# Fitting an antibody to the strands of CcmA

A protein face built from β-strands poses an awkward chemical problem: charged and polar side chains, which are costly to bury without partners, lie beside small hydrophobic patches. This site on the cell shape determination protein CcmA, from Crocinitomicaceae, mixed acids, lysines and asparagines with valines and glycines.

Target sequence: MFKGGNGKAAGPANSPDRLNRIVEGTSIKGDVKTDSNFRLDGTLEGTLDSTGKLVIGTTGKIVGEIVCANADIEGEIQGNIKVDGLLMIKSTAKIVGNIVAGKIGIETGAKFEGNCNMSNAPVEVTNNFVKEVEAENEEELVY

Starting antibody Fv: VH: EVQLQQSGAELVKPGASVKLSCTASGFTFKIYYMHWVKQRPEKGLEWIGRIDLRYGNTKYDPKFQDKATITADTSSNTAYLQLSSLTSEDTAVYYCAGGRTTSFQYWGQGTTLTVSS VL: DIQMTQSPASLSASVGETVTITCRASGNVYYSLAWYQQKQGKSPQLLVYNAKFLADGVPSRFSGSGSGTQYSLKINSLQPEDFGSYYCQHNNWEVATFGGGTKLEIK

Here is the predicted structure of the unmutated complex.
Amino acid sequence: MFKGGNGKAAGPANSPDRLNRIVEGTSIKGDVKTDSNFRLDGTLEGTLDSTGKLVIGTTGKIVGEIVCANADIEGEIQGNIKVDGLLMIKSTAKIVGNIVAGKIGIETGAKFEGNCNMSNAPVEVTNNFVKEVEAENEEELVY
Amino acid sequence: EVQLQQSGAELVKPGASVKLSCTASGFTFKIYYMHWVKQRPEKGLEWIGRIDLRYGNTKYDPKFQDKATITADTSSNTAYLQLSSLTSEDTAVYYCAGGRTTSFQYWGQGTTLTVSS
Amino acid sequence: DIQMTQSPASLSASVGETVTITCRASGNVYYSLAWYQQKQGKSPQLLVYNAKFLADGVPSRFSGSGSGTQYSLKINSLQPEDFGSYYCQHNNWEVATFGGGTKLEIK
Repeated sequence: MFKGGNGKAAGPANSPDRLNRIVEGTSIKGDVKTDSNFRLDGTLEGTLDSTGKLVIGTTGKIVGEIVCANADIEGEIQGNIKVDGLLMIKSTAKIVGNIVAGKIGIETGAKFEGNCNMSNAPVEVTNNFVKEVEAENEEELVY
Repeated sequence: EVQLQQSGAELVKPGASVKLSCTASGFTFKIYYMHWVKQRPEKGLEWIGRIDLRYGNTKYDPKFQDKATITADTSSNTAYLQLSSLTSEDTAVYYCAGGRTTSFQYWGQGTTLTVSS
Repeated sequence: DIQMTQSPASLSASVGETVTITCRASGNVYYSLAWYQQKQGKSPQLLVYNAKFLADGVPSRFSGSGSGTQYSLKINSLQPEDFGSYYCQHNNWEVATFGGGTKLEIK
């Protein structure tokens, strides 16, 4: 009998019941947009856009483009990756493509071939336009 | 659907400056980047630069760093391209284009700029 | 910075033929390559992103391929509405660069 680690008695957006997860064996062709944390253990060919944290498990694979706030990568990515904050490239990861991230951590054993730029970290400015656009964008529905 | 509406045609004298606009409507949350693209008559597309609408930072093709200034206004969902010290070489159609990723998914209708004495 | 060399610059073909347009990058662009179609008097429109994925509404007779520094756009069974100009583009989040374009004329 599975006991969800419901242990998040008061956990708000990050409780296990609210996590978007694609399990191993699932394959998606298309674009995914979400405003929540997202874990991929299956395969995606297309675009994954999350305003939260993305986790690509050891069996996860993406061919395409990724935009997210933070990411932990244990699986494979072929394509373009934009992470606003921290990108952690774990020891089992294999990435081929272009990366822009605020900060990057790389564990021993990870494989990366491509271009990487950390100069695109958010600039500290009082710019209401950016904040309003970001809020509107967070409500995007996948169509 | 996202729509990008650009300001009307401009006829200006050499040496002047001009400010072109591009207003987004519809599902604007599908746009993180607004790009500007130049196309001279019977020529190809030239990327000028872009602004990240979330953070306000800009990037330019080196050819346009001293020519172009890209800004945006959150209150009107409008991005701007300012071109300075105009010459006949600036006569072109200027497009805005937007997207969430590296591709330009949405394009404005273009603004014709004519620089003539 | 990456430069994109697109060939051929112009191409004439008959309806029903299959044509291929190529784009060579001065360095590895790691699939960060798009294709656009521009019909005369109109804005460009996205055809292919990330080297091989068709944009919404693009007919399946279009396909993109390639890796490294060499990428291609293939148009099977040309239709009258396919004439116009085609551009490849690399964009690595920092800088975007268009190829020189290919004008496709239908006989």

Nothing was measured in a lab; every structure and every effect was a computed prediction. Numbering is sequential along each chain, and binder residues are marked heavy-chain or light-chain. Each trial was made from, and compared with, the best design so far, called the parent.

## Trial 1: heavy-chain T101V/light-chain W93F

It seemed that heavy-chain T101V/light-chain W93F left predicted affinity higher, and the variant became the parent. In CDR-H3, threonine had hydrogen-bonded to target E65; valine gave up that bond and rested against E65 and V67. In CDR-L3, phenylalanine kept tryptophan's contacts with target N80, I81, K82 and V100, left V67, and reached N98 and I99.

The binder also shifted: heavy-chain D52 gained a salt bridge to target K82, and heavy-chain R100 moved its own from target D49 to D31. Compact hydrophobic side chains may have suited these strands, but neither mutation could be credited alone.

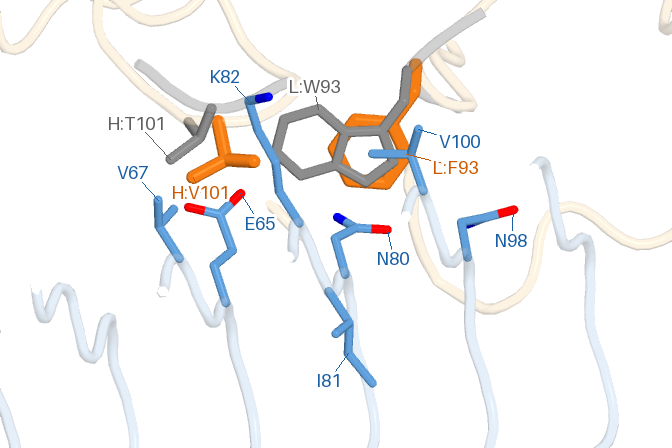
Heavy-chain T101V/light-chain W93F, with old side chains gray, new ones orange, and target E65, V67, N80, I81, K82, N98 and V100 blue. These views use one predicted model apiece and draw its polar contacts as dashes; the discussion ignores those that don't recur across predictions.

## Trial 2: light-chain F53L

The light-chain F53L variant's engagement with the target was predicted to intensify, and the mutation was carried forward. This CDR-L2 position lay against target E45 and V63 both before and after. Nearby, light-chain N50 settled onto target G64, giving up contact with E65 and a hydrogen bond to N80. Leucine may have fitted this patch more easily than a rigid ring, although its own contacts did not explain the gain.

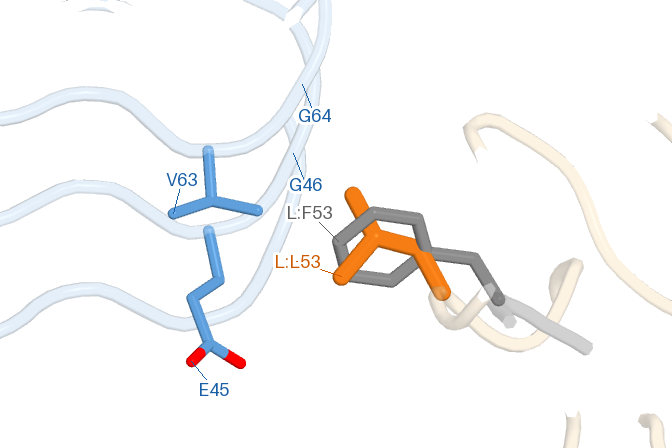
Light-chain F53L beside target E45, G46, V63 and G64.

## Trial 3: heavy-chain S103P

The computed effect of heavy-chain S103P on binding was about neutral, so the parent stayed. The CDR-H3 serine had only grazed target E65, and proline, which lacks both a hydroxyl and a backbone NH, found no lasting partner. As the binder repositioned, heavy-chain V101 reached target T47 and D49, while heavy-chain T102 lost a hydrogen bond to target E65 and the salt bridge to target K82 broke. Gains and losses may have cancelled.

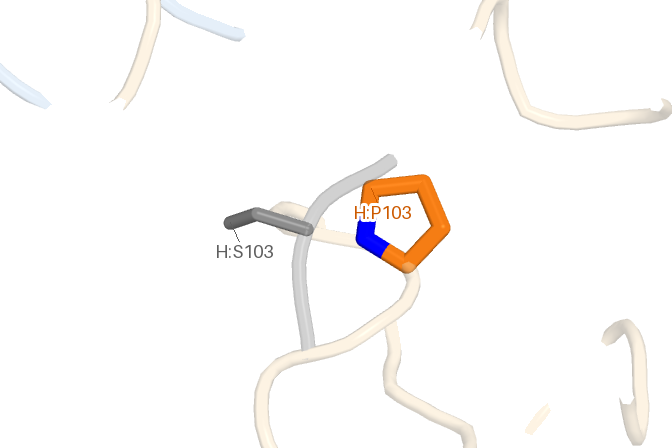
Heavy-chain S103P, with no target residue near enough to draw.

## Trial 4: heavy-chain Q105R

With heavy-chain Q105R, the binder was predicted to hold the target more firmly, and this became the parent. Glutamine at this CDR-H3 position had made no consistent contact, whereas the longer, positively charged arginine formed a salt bridge with target E65. Heavy-chain S103 now hydrogen-bonded to the same glutamate through both backbone and side chain, and light-chain S32 gained a bond to target N98. Surrounding the carboxylate with donors and a countercharge probably offset the cost of taking it out of water.

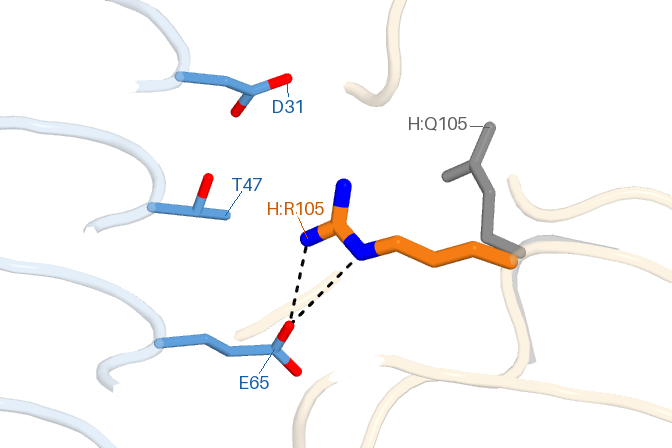
Heavy-chain Q105R with target D31, T47 and E65.

## Trial 5: heavy-chain K30T/N57D

Set against the parent, heavy-chain K30T/N57D roughly matched it in predicted binding and was not kept. In CDR-H1, lysine had brushed target D49, and threonine brushed K33 and D49. In CDR-H2, aspartate lost asparagine's faint contacts with target S119 and V123. Both mutations made the binder more negative, but apparently too far toward the rim to matter.

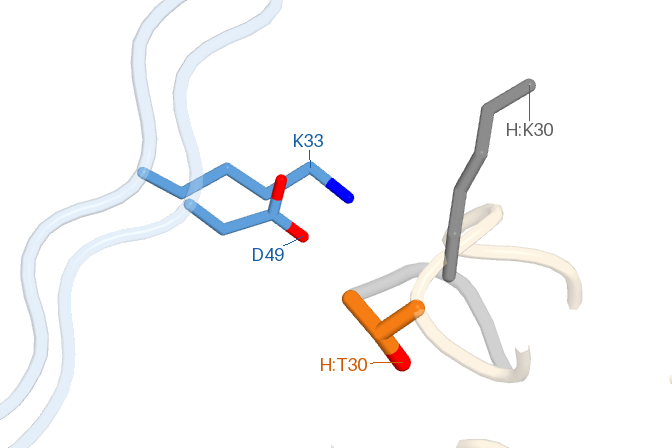
Heavy-chain K30T near target K33 and D49.

## Trial 6: heavy-chain F29Y

Heavy-chain F29Y seemed to leave predicted affinity where it was, and the parent stood. The CDR-H1 phenylalanine had leaned on target D31 and K33; tyrosine kept only K33, and its hydroxyl gained no bond to the target. Heavy-chain R100 switched its salt bridge from target D31 to D49, plausibly an even trade.

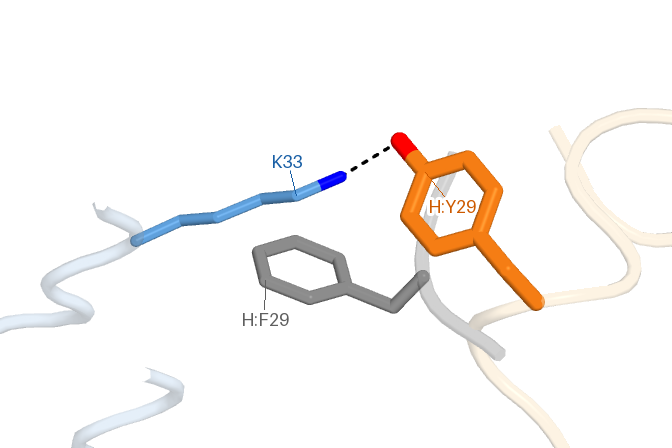
Heavy-chain F29Y beside target K33, with the old binder overlaid on the new pose.

## Trial 7: heavy-chain Y33F

The heavy-chain Y33F variant's modelled engagement remained steady, and tyrosine was retained. Removing this CDR-H1 hydroxyl removed a hydrogen bond to target K82, but the ring still lay against the lysine. The bond seemed to be worth little, as often happens where water can substitute.

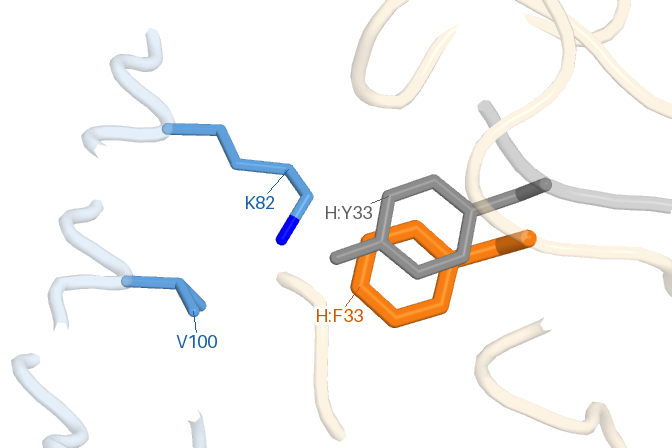
Heavy-chain Y33F with target K82 and V100.

## Trial 8: heavy-chain Y55W

The predicted effect of heavy-chain Y55W on binding was neutral, and it was set aside. The CDR-H2 tyrosine had covered target loop residues N120, A121 and P122, while tryptophan held only A121. A larger ring thus bought no extra packing, and the result suggested that these loop contacts contributed little.

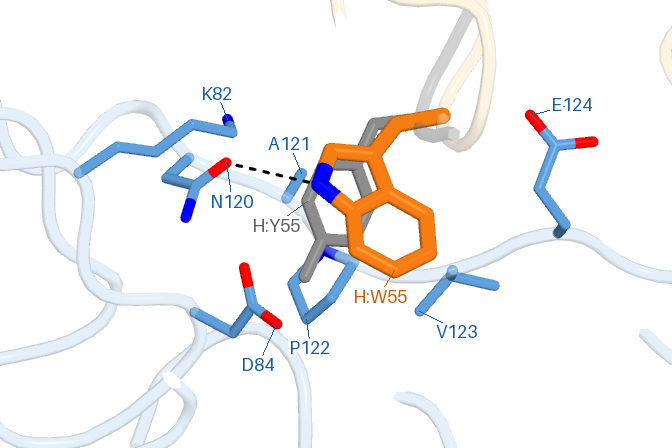
Heavy-chain Y55W near target K82, D84 and the stretch from N120 to E124.

## Trial 9: light-chain N50Y

With light-chain N50Y, the binder was predicted to hold the target less firmly, so asparagine stayed. In CDR-L2, it had sat against target G64 and hydrogen-bonded to the backbone of Q78. Tyrosine contacted target V63, Q78 and G79 and bonded to the backbones of G79 and V96. However, light-chain Y31 lost its packing with target Q78, as did light-chain Y49 with target T47. The bulky ring may have made its contacts at its neighbours' expense.

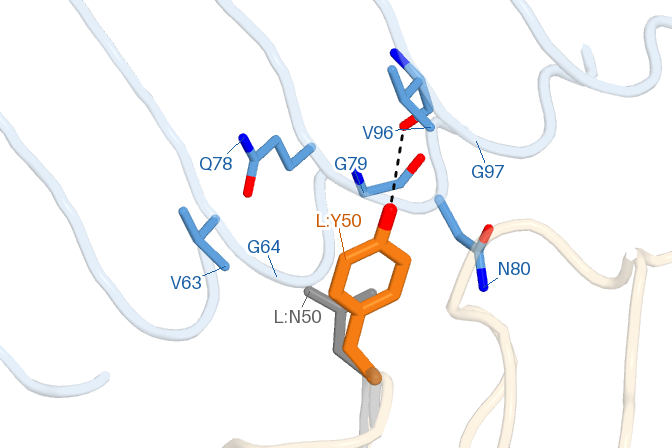
Light-chain N50Y among target V63, G64, Q78, G79 and V96.

## Trial 10: light-chain Y31K

In predicted binding, light-chain Y31K stood about level with the parent and was not adopted. The CDR-L1 tyrosine had touched target Q78 and V96, and lysine kept only Q78, to which light-chain N50 gained a hydrogen bond. An aromatic ring appeared unnecessary here.

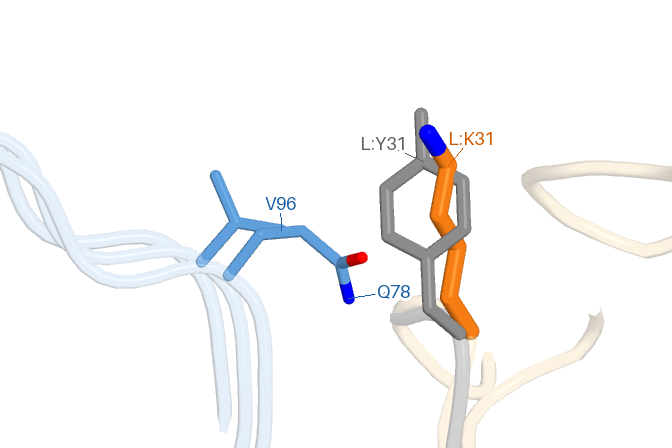
Light-chain Y31K beside target Q78 and V96.

## Trial 11: heavy-chain S103R/light-chain Y49F

It seemed that heavy-chain S103R/light-chain Y49F left predicted affinity lower, and both mutations were dropped. In CDR-H3, arginine replaced serine's hydrogen bonds to target E65 with salt bridges to D31 and E65 and a hydrogen bond to T47. The light-chain framework tyrosine had pressed against target T47 and E65, which phenylalanine merely skimmed.

Heavy-chain R100 also moved from target D31 to D49. Another arginine may have crowded an already satisfied site, or the looser framework packing may have been costly; the trial could not separate these possibilities.

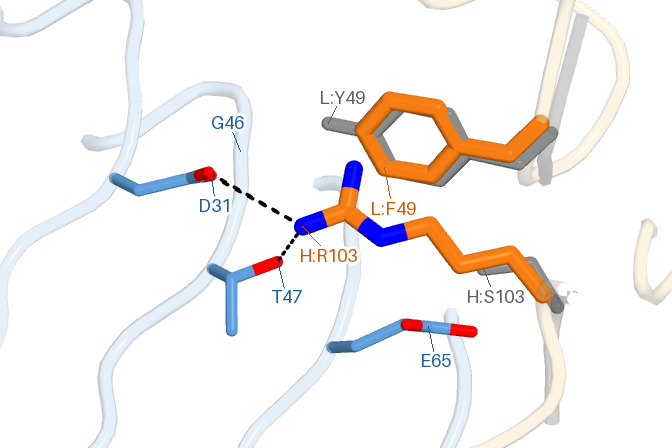
Heavy-chain S103R/light-chain Y49F with target D31, G46, T47 and E65.

## Trial 12: heavy-chain F29A

The heavy-chain F29A variant's engagement was expected to remain steady, leaving the parent in place. Alanine lost the ring's contacts with target D31 and K33, while heavy-chain R100 gained a salt bridge to target D49. Together with the earlier tyrosine variant, this suggested that packing at this CDR-H1 position was dispensable or readily compensated.

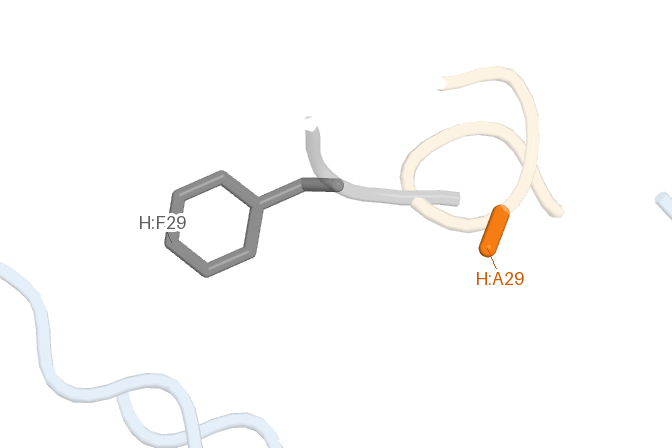
Heavy-chain F29A, with the old binder overlaid on the new pose and no target residue close enough to show.

## Trial 13: heavy-chain N57D

The computed effect of heavy-chain N57D alone was neutral, and it was not carried forward. As in trial 5, the glancing contacts with target S119 and V123 vanished, and the new carboxylate found no steady target partner. This edge of CDR-H2 appeared indifferent to amide or acid.

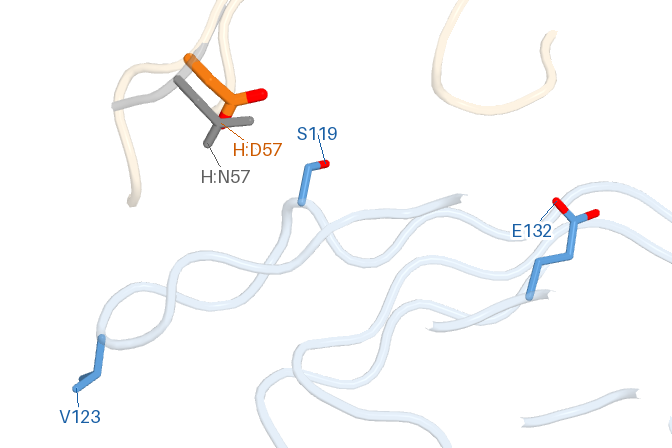
Heavy-chain N57D near target S119, V123 and E132.

## Trial 14: light-chain N50D

With light-chain N50D, the modelled binder held the target less firmly, and the parent was retained. Aspartate still lay against target G64, and it hydrogen-bonded to that residue's backbone and to Q78, but asparagine's bond to the Q78 backbone was gone. Light-chain S32 lost its bond to target N98, and light-chain Y49 again lost packing with target T47.

Aspartate matches asparagine in size but lacks its side-chain donor, and its charge may have been unwelcome near target E65. Along with the tyrosine result, this pointed to a preference for a small, neutral amide.

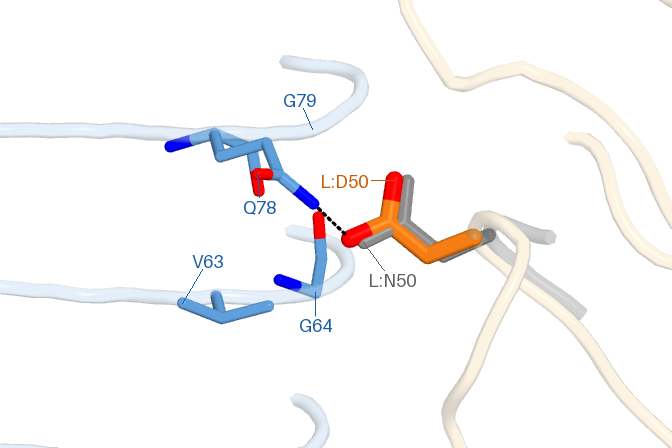
Light-chain N50D with target V63, G64, Q78 and G79.

## Trial 15: light-chain Y31G

Compared with the parent, light-chain Y31G came out about even in predicted binding and was not kept. Glycine lost target V96 and scarcely reached Q78, while light-chain N50 again gained a hydrogen bond to target Q78. Since both lysine and glycine were tolerated, this CDR-L1 side chain probably carried little of the interface.

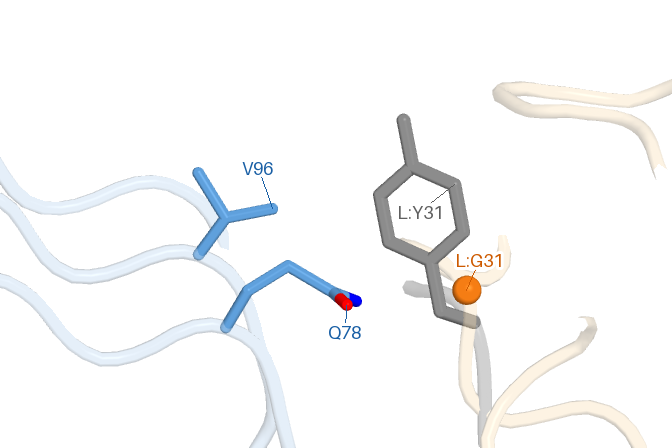
Light-chain Y31G near target Q78 and V96.

## Trial 16: heavy-chain R105K/light-chain L53F

Heavy-chain R105K/light-chain L53F appeared to leave predicted affinity far lower, and the pair was discarded. Lysine preserved the CDR-H3 charge but lost the salt bridge to target E65, and heavy-chain S103 lost its backbone bond to that glutamate. Lysine is shorter than arginine and lacks its broad array of donors, which may explain those losses.

In CDR-L2, phenylalanine kept leucine's contacts with target E45 and V63 and added G64. Each mutation removed a residue that had helped on its own earlier, so both plausibly contributed, in unknown shares.

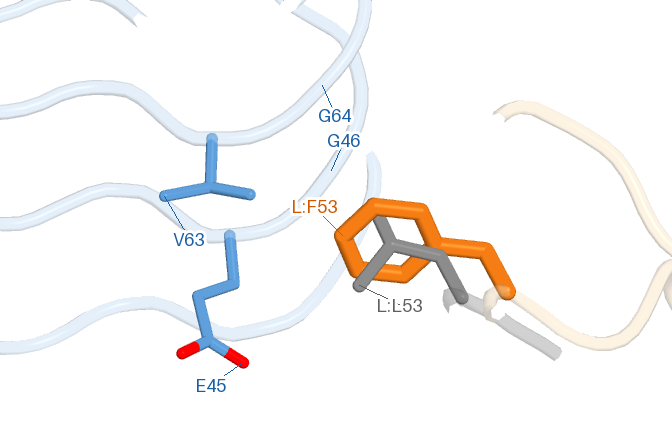
Light-chain L53F beside target E45, G46, V63 and G64.

## The final design

The best design came from trial 4 and carried heavy-chain T101V/Q105R and light-chain F53L/W93F. Its predicted binding was far better than that of the start, and its interface was modelled with confidence.

Final sequence: VH: EVQLQQSGAELVKPGASVKLSCTASGFTFKIYYMHWVKQRPEKGLEWIGRIDLRYGNTKYDPKFQDKATITADTSSNTAYLQLSSLTSEDTAVYYCAGGRVTSFRYWGQGTTLTVSS VL: DIQMTQSPASLSASVGETVTITCRASGNVYYSLAWYQQKQGKSPQLLVYNAKLLADGVPSRFSGSGSGTQYSLKINSLQPEDFGSYYCQHNNFEVATFGGGTKLEIK

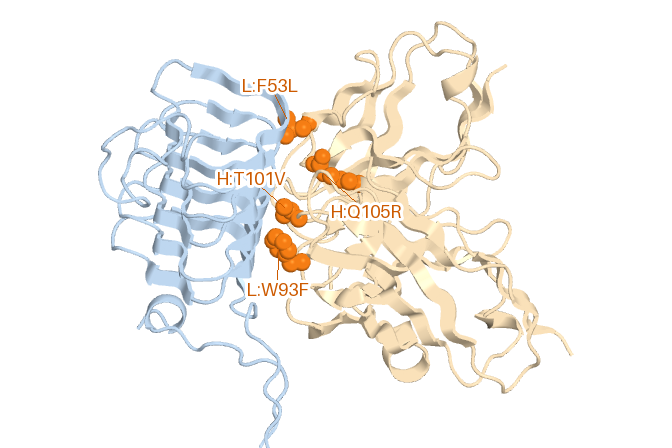
The whole final complex, with the target pale blue, the binder pale orange, and side chains that differ from the start as orange spheres.

## What this target wants from a binder

The predictions favored surrounding target E65 with complementary partners: arginine at heavy-chain 105, supported by hydrogen bonds from heavy-chain T102 and S103. They also favored moderately sized hydrophobic residues. Light-chain L53 suited target E45 and V63. Heavy-chain V101 and light-chain F93, tested only together, covered the strands around target E65, N80 and V100. At light-chain 50, beside target G64 and Q78, neutral asparagine was preferred.

Salt bridges from heavy-chain D52, R54 and R100 to target K82, D84 and D31, respectively, also featured in the final model, though no mutation tested them directly. Heavy-chain 29, 30, 33, 55 and 57 and light-chain 31 tolerated the changes tried without gaining from them.

The predictions disfavored a bulky ring or a negative charge at light-chain 50, the heavy-chain S103R/light-chain Y49F pair, and especially heavy-chain R105K/light-chain L53F. On this surface, extra contacts were a poor guide to predicted affinity when they came at the expense of neighbouring ones.